# Side-chain swaps in a minibinder against the UPF0434 protein EYQ34_03675

The target was the UPF0434 protein EYQ34_03675 from Actinomycetota.

Target sequence: MALDPGLLEILACPDDKGPLRYLPDEDILYNPRLGRSYPIRDGIPVLLISESTDLDEDEKKRVDEITADGSQSSSPEG

Starting binder: SELNIKSVDDMLAAAEANPELKDAVQAIKDNKDVITEAIDEYLKEVKDDDSNEKRFYKIKKILLKHLVKKYGKEKGMDITTDLQQVVIAMAL

Predicted complex (target, then binder):
Amino acid sequence: MALDPGLLEILACPDDKGPLRYLPDEDILYNPRLGRSYPIRDGIPVLLISESTDLDEDEKKRVDEITADGSQSSSPEG
Amino acid sequence: SELNIKSVDDMLAAAEANPELKDAVQAIKDNKDVITEAIDEYLKEVKDDDSNEKRFYKIKKILLKHLVKKYGKEKGMDITTDLQQVVIAMAL
């Protein structure tokens, strides 16, 4: 159900290799730089560009606001 | 479906079957020895009752450790991100 925090910590976007933000209510991973989301299926982060969704401007603004504090973000660089 | 990695050849077959993963095919071929070491360690750690999420986490963490050791942080992370896509495809 909820993504393991240790797993989240080590995730990187398959496109730009940068950090991802976790939205637990939508159960998605979000790249704020590209405005792109990735689904989570059966506990697996589906980090494939072919499975991603590009958010429009309004959706991006909403998700940026929800995730602004960075409390549920990956830190692939450490 | 159950994530079930037993050898580097399993990963290579999955990558060759998926056109999105073509860059990963060469990464696997170039790194068969270090990936095999990681899979051997993973097989010692994985438990029969582990969920796909736990299996994915374990193999990604172990791959990252080995590739960073061999190539340094930046390149090791880059290769591991390509390999994780193969592991994800195997889990789907």

None of these binders was made or assayed, so every structure and binding effect here is a computed prediction.

## 1. Tyr57→Lys

Tyr57→Lys, in the binder's third helix, was predicted to destabilize the complex severely. The tyrosine had rested against Gly6, Leu7 and Ile10 on a short target helix and hydrogen-bonded to the Gly6 backbone. Lysine gave all of that up for a salt bridge with target Asp4, and binder Lys60 and Lys73 also lost contacts. An exposed ion pair was probably poor compensation for uncovering a hydrophobic patch.

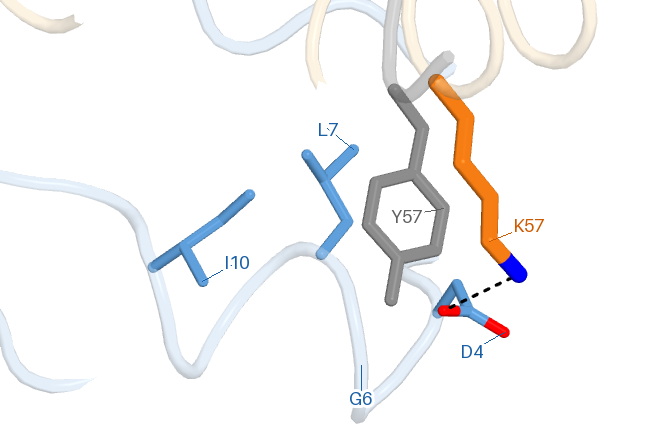
Tyr57→Lys beside target Asp4, Gly6, Leu7 and Ile10, with the old side chain in gray, the new one in orange and target residues in blue. Here and below, any dashes link polar atoms that lie close in one sampled model; the text counts only contacts that most of the models share.

## 2. Leu21→Phe

With Leu21→Phe, in a binder loop, predicted binding was essentially unchanged. Leucine had only grazed target Leu48, whereas the larger ring settled against it. Next door, however, binder Glu20 lost its hydrogen bonds to the backbone of target Ile49 and Ser50. The gain and loss may have cancelled, and the starting sequence remained the working design.

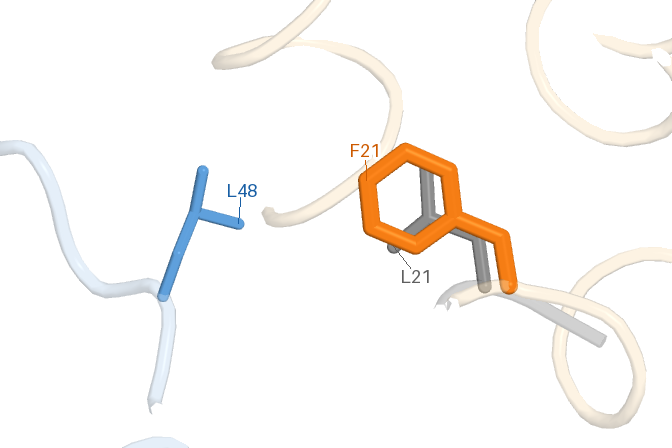
Leu21→Phe near target Leu48.

## 3. Tyr57→Leu

Tyr57→Leu was expected to reduce affinity, though less drastically than lysine had. Leucine kept the hydrophobic contacts with target Leu7 and Ile10, but neither touched Gly6 nor bonded to its backbone. Together, the two variants suggested that covering the nonpolar patch was only part of tyrosine's job, and that its reach and hydroxyl group mattered too.

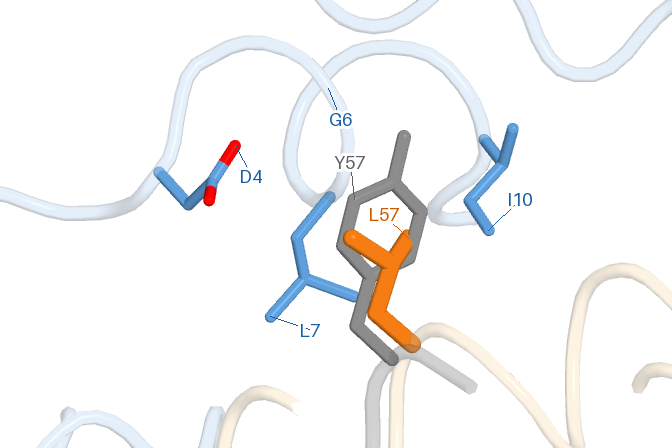
Tyr57→Leu with target Asp4, Gly6, Leu7 and Ile10.

## 4. Glu53→Lys

The charge reversal Glu53→Lys, in the third helix, left predicted binding about where it was. Glutamate had hydrogen-bonded to the backbone of target Asp4 while sitting close to that residue's negative charge. Lysine removed both the clash of charges and the bond, retaining only the contact with target Gly43. A few interactions vanished elsewhere, including the salt bridge from binder Asp78 to target Lys17, so any electrostatic relief may have been offset.

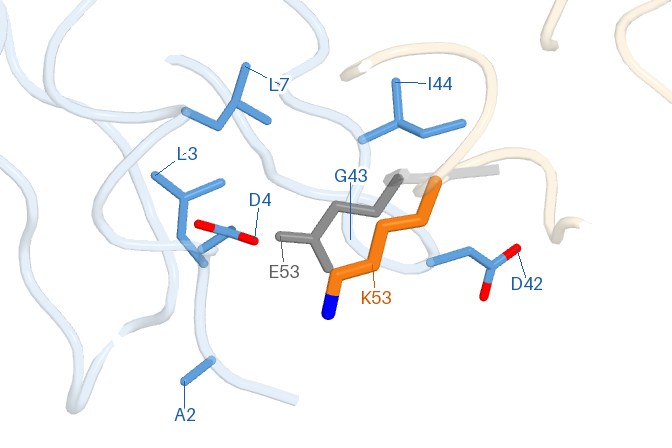
Glu53→Lys among target residues including Asp4, Gly43 and Ile44.

## 5. Glu53→Pro

Glu53→Pro made no appreciable difference to predicted affinity. Proline also gave up the bond and the repulsion at target Asp4, and it lay against Gly43 and Ile44. Proline often disrupts helices, but this residue sat near the beginning of one, where it is more easily accommodated. Glutamate stayed in the working design.

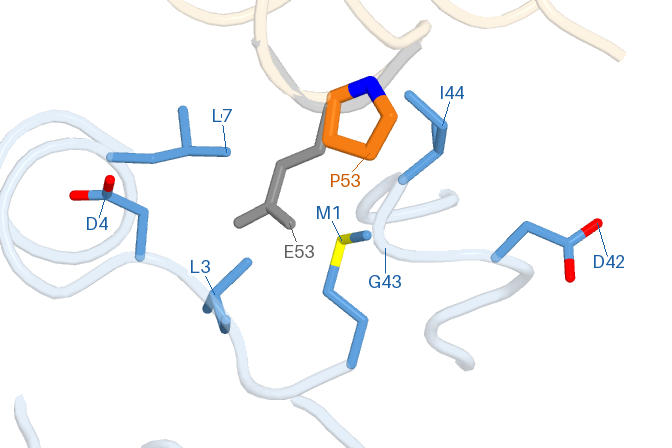
Glu53→Pro near target Asp4, Gly43 and Ile44.

## 6. Gln84→Tyr

Gln84→Tyr, in the binder's fourth helix, was expected to hurt binding. The glutamine amide had made a hydrogen bond to the backbone of target Ala12, which tyrosine traded for contact with Leu11. Binder Phe56, Lys60 and Ile88 meanwhile lost touch with target Leu7, Leu11 and Ile44, respectively. The ring may have been too bulky to fit without loosening its neighbors.

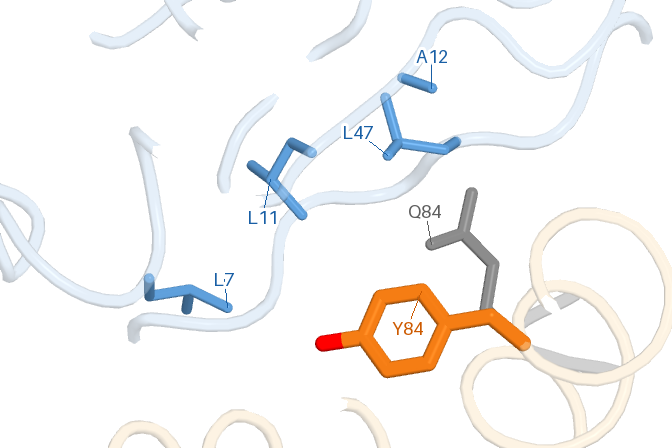
Gln84→Tyr with target Leu7, Leu11, Ala12 and Leu47.

## 7. Ile88→Met

Ile88→Met, one turn further along that helix, was expected to reduce affinity sharply. Both side chains touched target Ile44, Val46, Leu47 and Leu48. Nearby, binder Gln85 lost target Leu48 and binder Thr81 gained target Ala12, changes too modest to explain so large a drop. Possibly the compact, branched isoleucine fitted this hydrophobic loop better than a flexible methionine could.

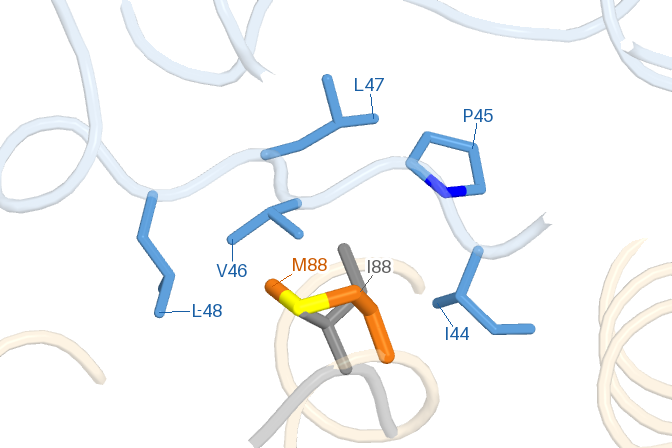
Ile88→Met against the target stretch from Ile44 to Leu48.

## 8. Ala91→Gly

Ala91→Gly, at the end of the fourth helix, was predicted to destabilize the complex. Alanine's methyl group had touched target Ile44. Glycine made no lasting contact, and binder Phe56 lost Ile44 as well. Less cover for this hydrophobic residue was a likely cause, perhaps compounded by glycine's tendency to fray helices.

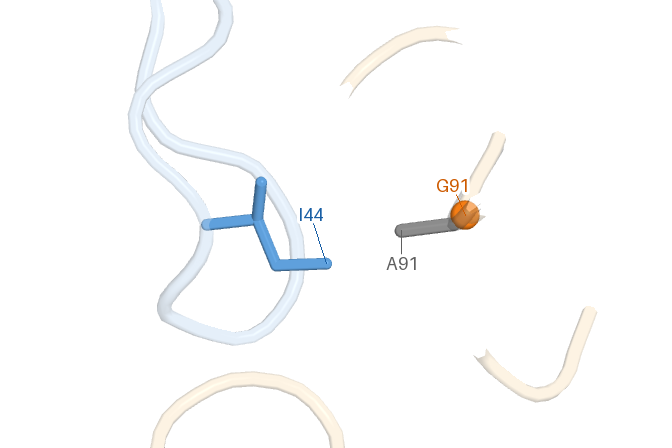
Ala91→Gly beside target Ile44.

## 9. Lys73→Asp

After Lys73→Asp, in the fourth helix, predicted binding was much the same. Lysine had leaned on Glu77 in the target's C-terminal tail and hydrogen-bonded to its backbone, while aspartate had no persistent partner. Such tails are often mobile, which could explain why the contact seemed worth so little. The swap was not kept.

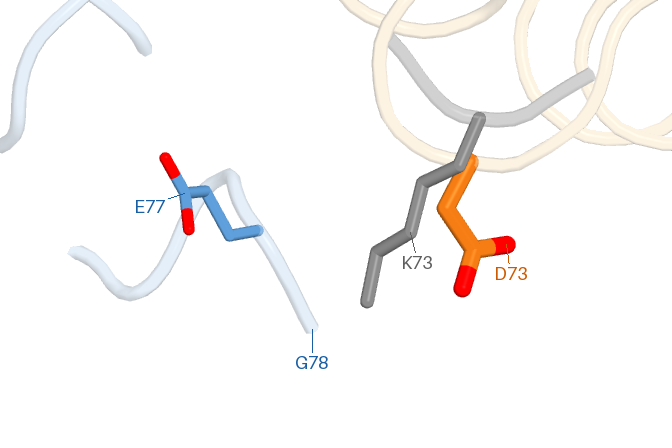
Lys73→Asp near target Glu77 and Gly78.

## 10. Phe56→Asp

Phe56→Asp, in the third helix, was expected neither to help nor to hurt appreciably. The ring had covered target Leu7, Ile44 and Pro45, of which aspartate reached only Ile44. The surroundings also shifted: binder Tyr57 gained a hydrogen bond to the target Leu7 backbone but lost Ile10, and binder Asn52 and Glu53 lost interactions. Putting a charge on a hydrophobic surface is usually costly, and the contacts did not explain the tolerance here. Phenylalanine was retained.

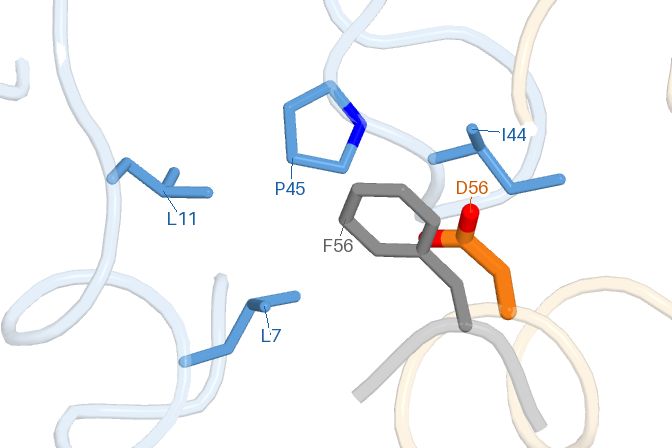
Phe56→Asp with target Leu7, Leu11, Ile44 and Pro45.

## 11. Leu92→Phe

Leu92→Phe, at the binder's C-terminus, had no clear effect on predicted affinity. Leucine had touched only target Val46, and phenylalanine extended that to Arg41 and Ile44. Binder Ile88 lost its own contact with Ile44, however, so the ring may have redistributed the packing more than it added to it. The working design was still the starting sequence.

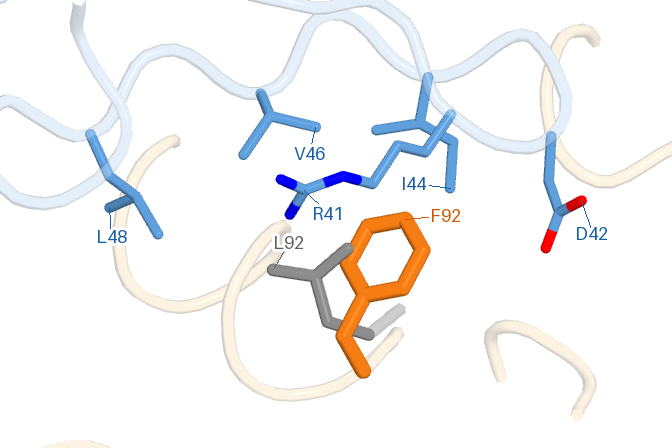
Leu92→Phe near target Arg41, Ile44 and Val46.

## 12. Thr81→Ile

Thr81→Ile, in the fourth helix, was expected to enhance affinity. Threonine had met only target Lys17, whereas isoleucine lay across Ala12, Pro14 and Lys17. It has the same branching near the backbone but carries an ethyl group in place of the hydroxyl, which plausibly suited the methyl group, proline ring and lysine stalk on this target loop. The gain came even though binder Asp78 lost its salt bridge to Lys17. This variant became the working design.

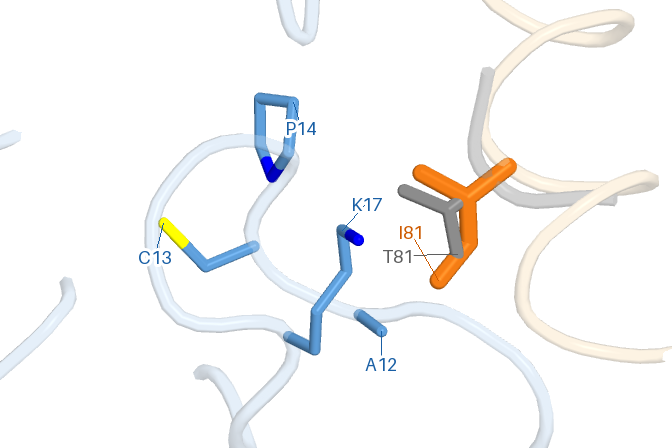
Thr81→Ile beside target Ala12, Cys13, Pro14 and Lys17.

## 13. Ala91→Tyr

With Ala91→Tyr added to the Ile81 design, predicted binding was improved. Tyrosine kept alanine's contact with target Ile44 and reached on to Asp42, both resting against it and forming a hydrogen bond. Binder Leu3 also came onto Ile44, and binder Leu92 shifted from target Val46 to Glu51. A ring with a polar tip appeared well matched to a spot where a hydrophobic residue lay near an acidic one. The working design now carried Ile81 and Tyr91.

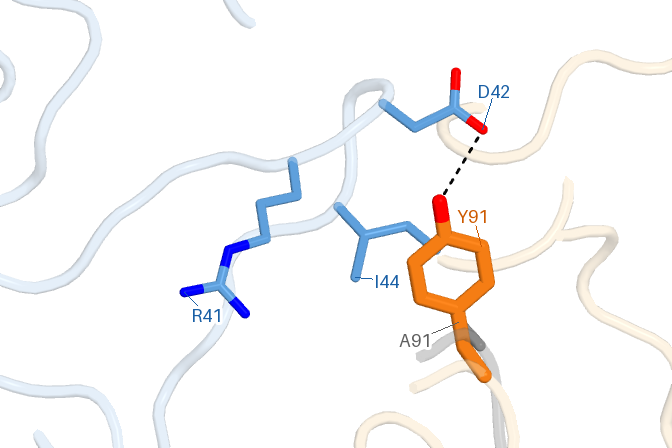
Ala91→Tyr with target Arg41, Asp42 and Ile44.

## 14. Glu53→Arg

Glu53→Arg was expected to reduce affinity relative to the new working design. Arginine turned the repulsion with target Asp4 into a salt bridge, exchanged the hydrogen bond to the Asp4 backbone for one to Ala2, and still touched Gly43. Elsewhere, binder Leu3 lost target Ile44 and binder Lys60 lost target Leu11, although binder Leu64 gained target Ile10. The local contacts looked favorable and did not account for the decline, so disturbed packing was only a possibility. As with lysine, a positive charge here brought no benefit.

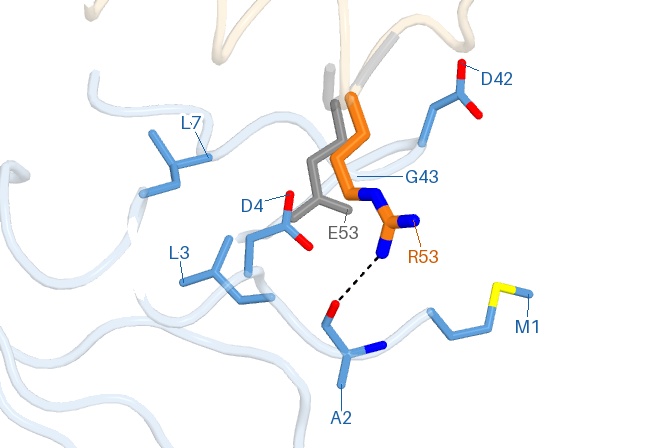
Glu53→Arg near target Ala2, Asp4 and Gly43.

## 15. Tyr91→Leu

Tyr91→Leu was predicted to destabilize the complex markedly. Leucine still touched target Ile44 but lost both the contact and the hydrogen bond with Asp42. Binder Leu3 and Phe56 came off Ile44, and binder Tyr57 lost its bond to the target Gly6 backbone, while binder Leu92 returned to target Val46. Read alongside the glycine and alanine results, this suggested that hydrophobic bulk alone could not reproduce what tyrosine's flat ring and hydroxyl provided. Tyr91 stayed.

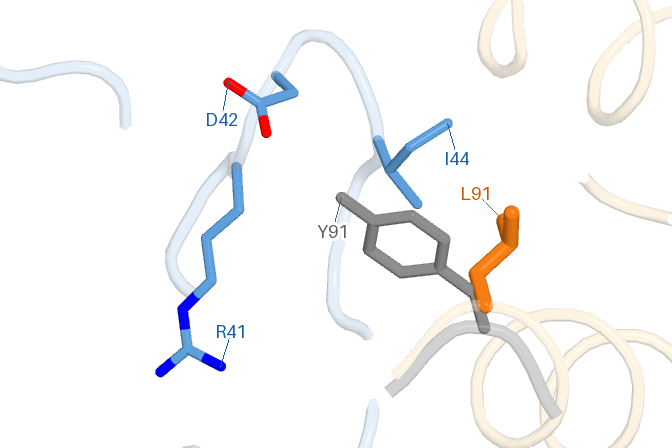
Tyr91→Leu with target Arg41, Asp42 and Ile44.

## 16. Glu2→Asn

Glu2→Asn, in the binder's N-terminal loop, left predicted binding effectively unchanged. Neither side chain made sustained contact with the target, so removing the charge presumably had little to act on. The swap was not carried forward.

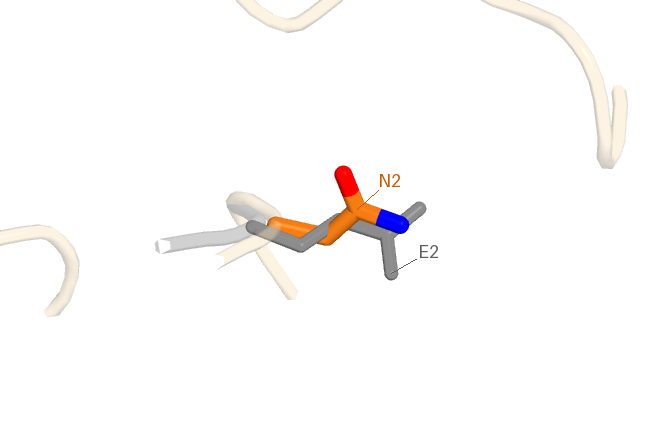
Glu2→Asn, with no target residue close enough to be drawn.

## 17. Asp49→Gly

For Asp49→Gly, in the loop before the binder's third helix, no real change in affinity was predicted. The position had no stable contact with the target before or after. Loops often accept glycine, and this one seemed to, but the working design kept aspartate.

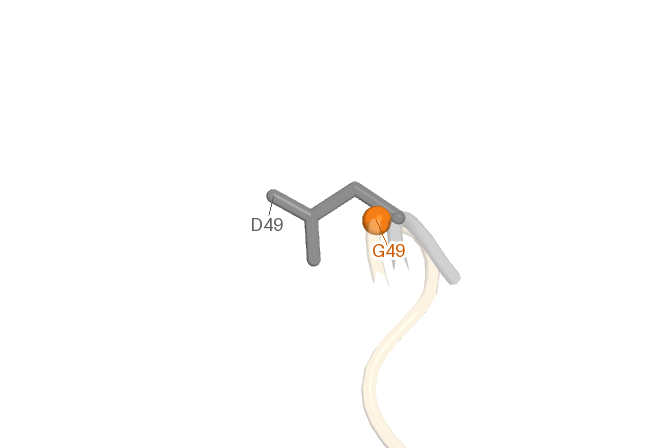
Asp49→Gly, with no target residue near enough to appear.

## 18. Lys60→Val

Lys60→Val, in the third helix, was predicted to leave the complex about as stable as before. Lysine's long side chain had lain against target Ile10 and Leu11, while the shorter valine merely brushed Ile10. Binder Leu64 picked up contact with Ile10 and binder Asp78 regained its salt bridge to target Lys17, though binder Leu3 lost target Ile44. These shifts may have roughly balanced, and lysine was retained.

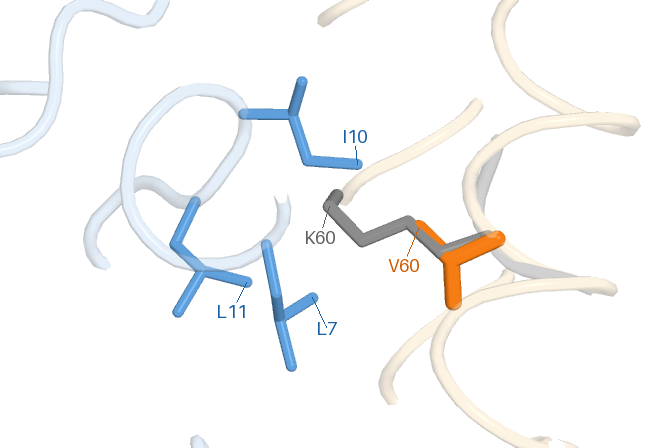
Lys60→Val beside target Leu7, Ile10 and Leu11.

## What the target wants from a binder

The best design overall combined Thr81→Ile and Ala91→Tyr. It was predicted to bind better than the starting binder, and its interface was modelled with confidence.

Final binder: SELNIKSVDDMLAAAEANPELKDAVQAIKDNKDVITEAIDEYLKEVKDDDSNEKRFYKIKKILLKHLVKKYGKEKGMDITIDLQQVVIAMYL

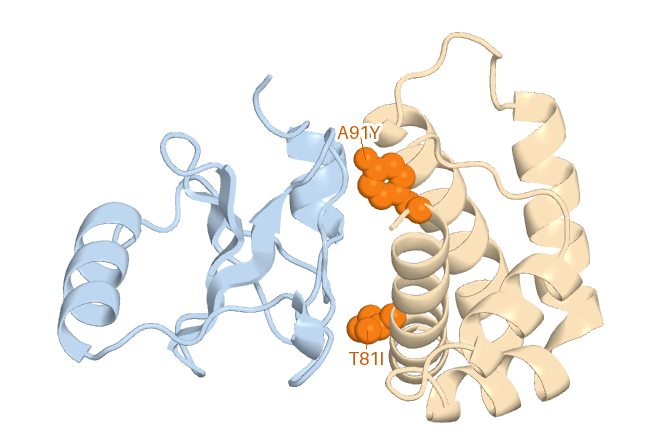
The whole final complex, with the target in pale blue, the binder in pale orange and the side chains that differ from the start as orange spheres.

The predictions favored a binder that covered the target's hydrophobic patches closely and formed hydrogen bonds at their edges. On the fourth helix, that meant a branched nonpolar isoleucine at position 81 for target Ala12, Pro14 and Lys17, and another at 88 for target Val46 to Leu48. Tyrosine was the best residue tried at 91, where it spanned target Ile44 and Asp42, and at 57 on the third helix, where it covered target Leu7 and Ile10 and bonded to the Gly6 backbone. Glutamine was preferred over tyrosine at 84, although its bond to target Ala12 did not appear in the final model.

The predictions argued against replacing either interface tyrosine with leucine, putting lysine at 57, substituting methionine at 88, or trimming 91 to glycine. They also gave no reason to chase target Asp4 with a positive charge, since both variants that formed that salt bridge were expected to bind more weakly. Binder positions 2, 21, 49, 56, 60, 73 and 92 each tolerated the one swap tried, and 53 accepted lysine or proline, but none of these offered a predicted gain.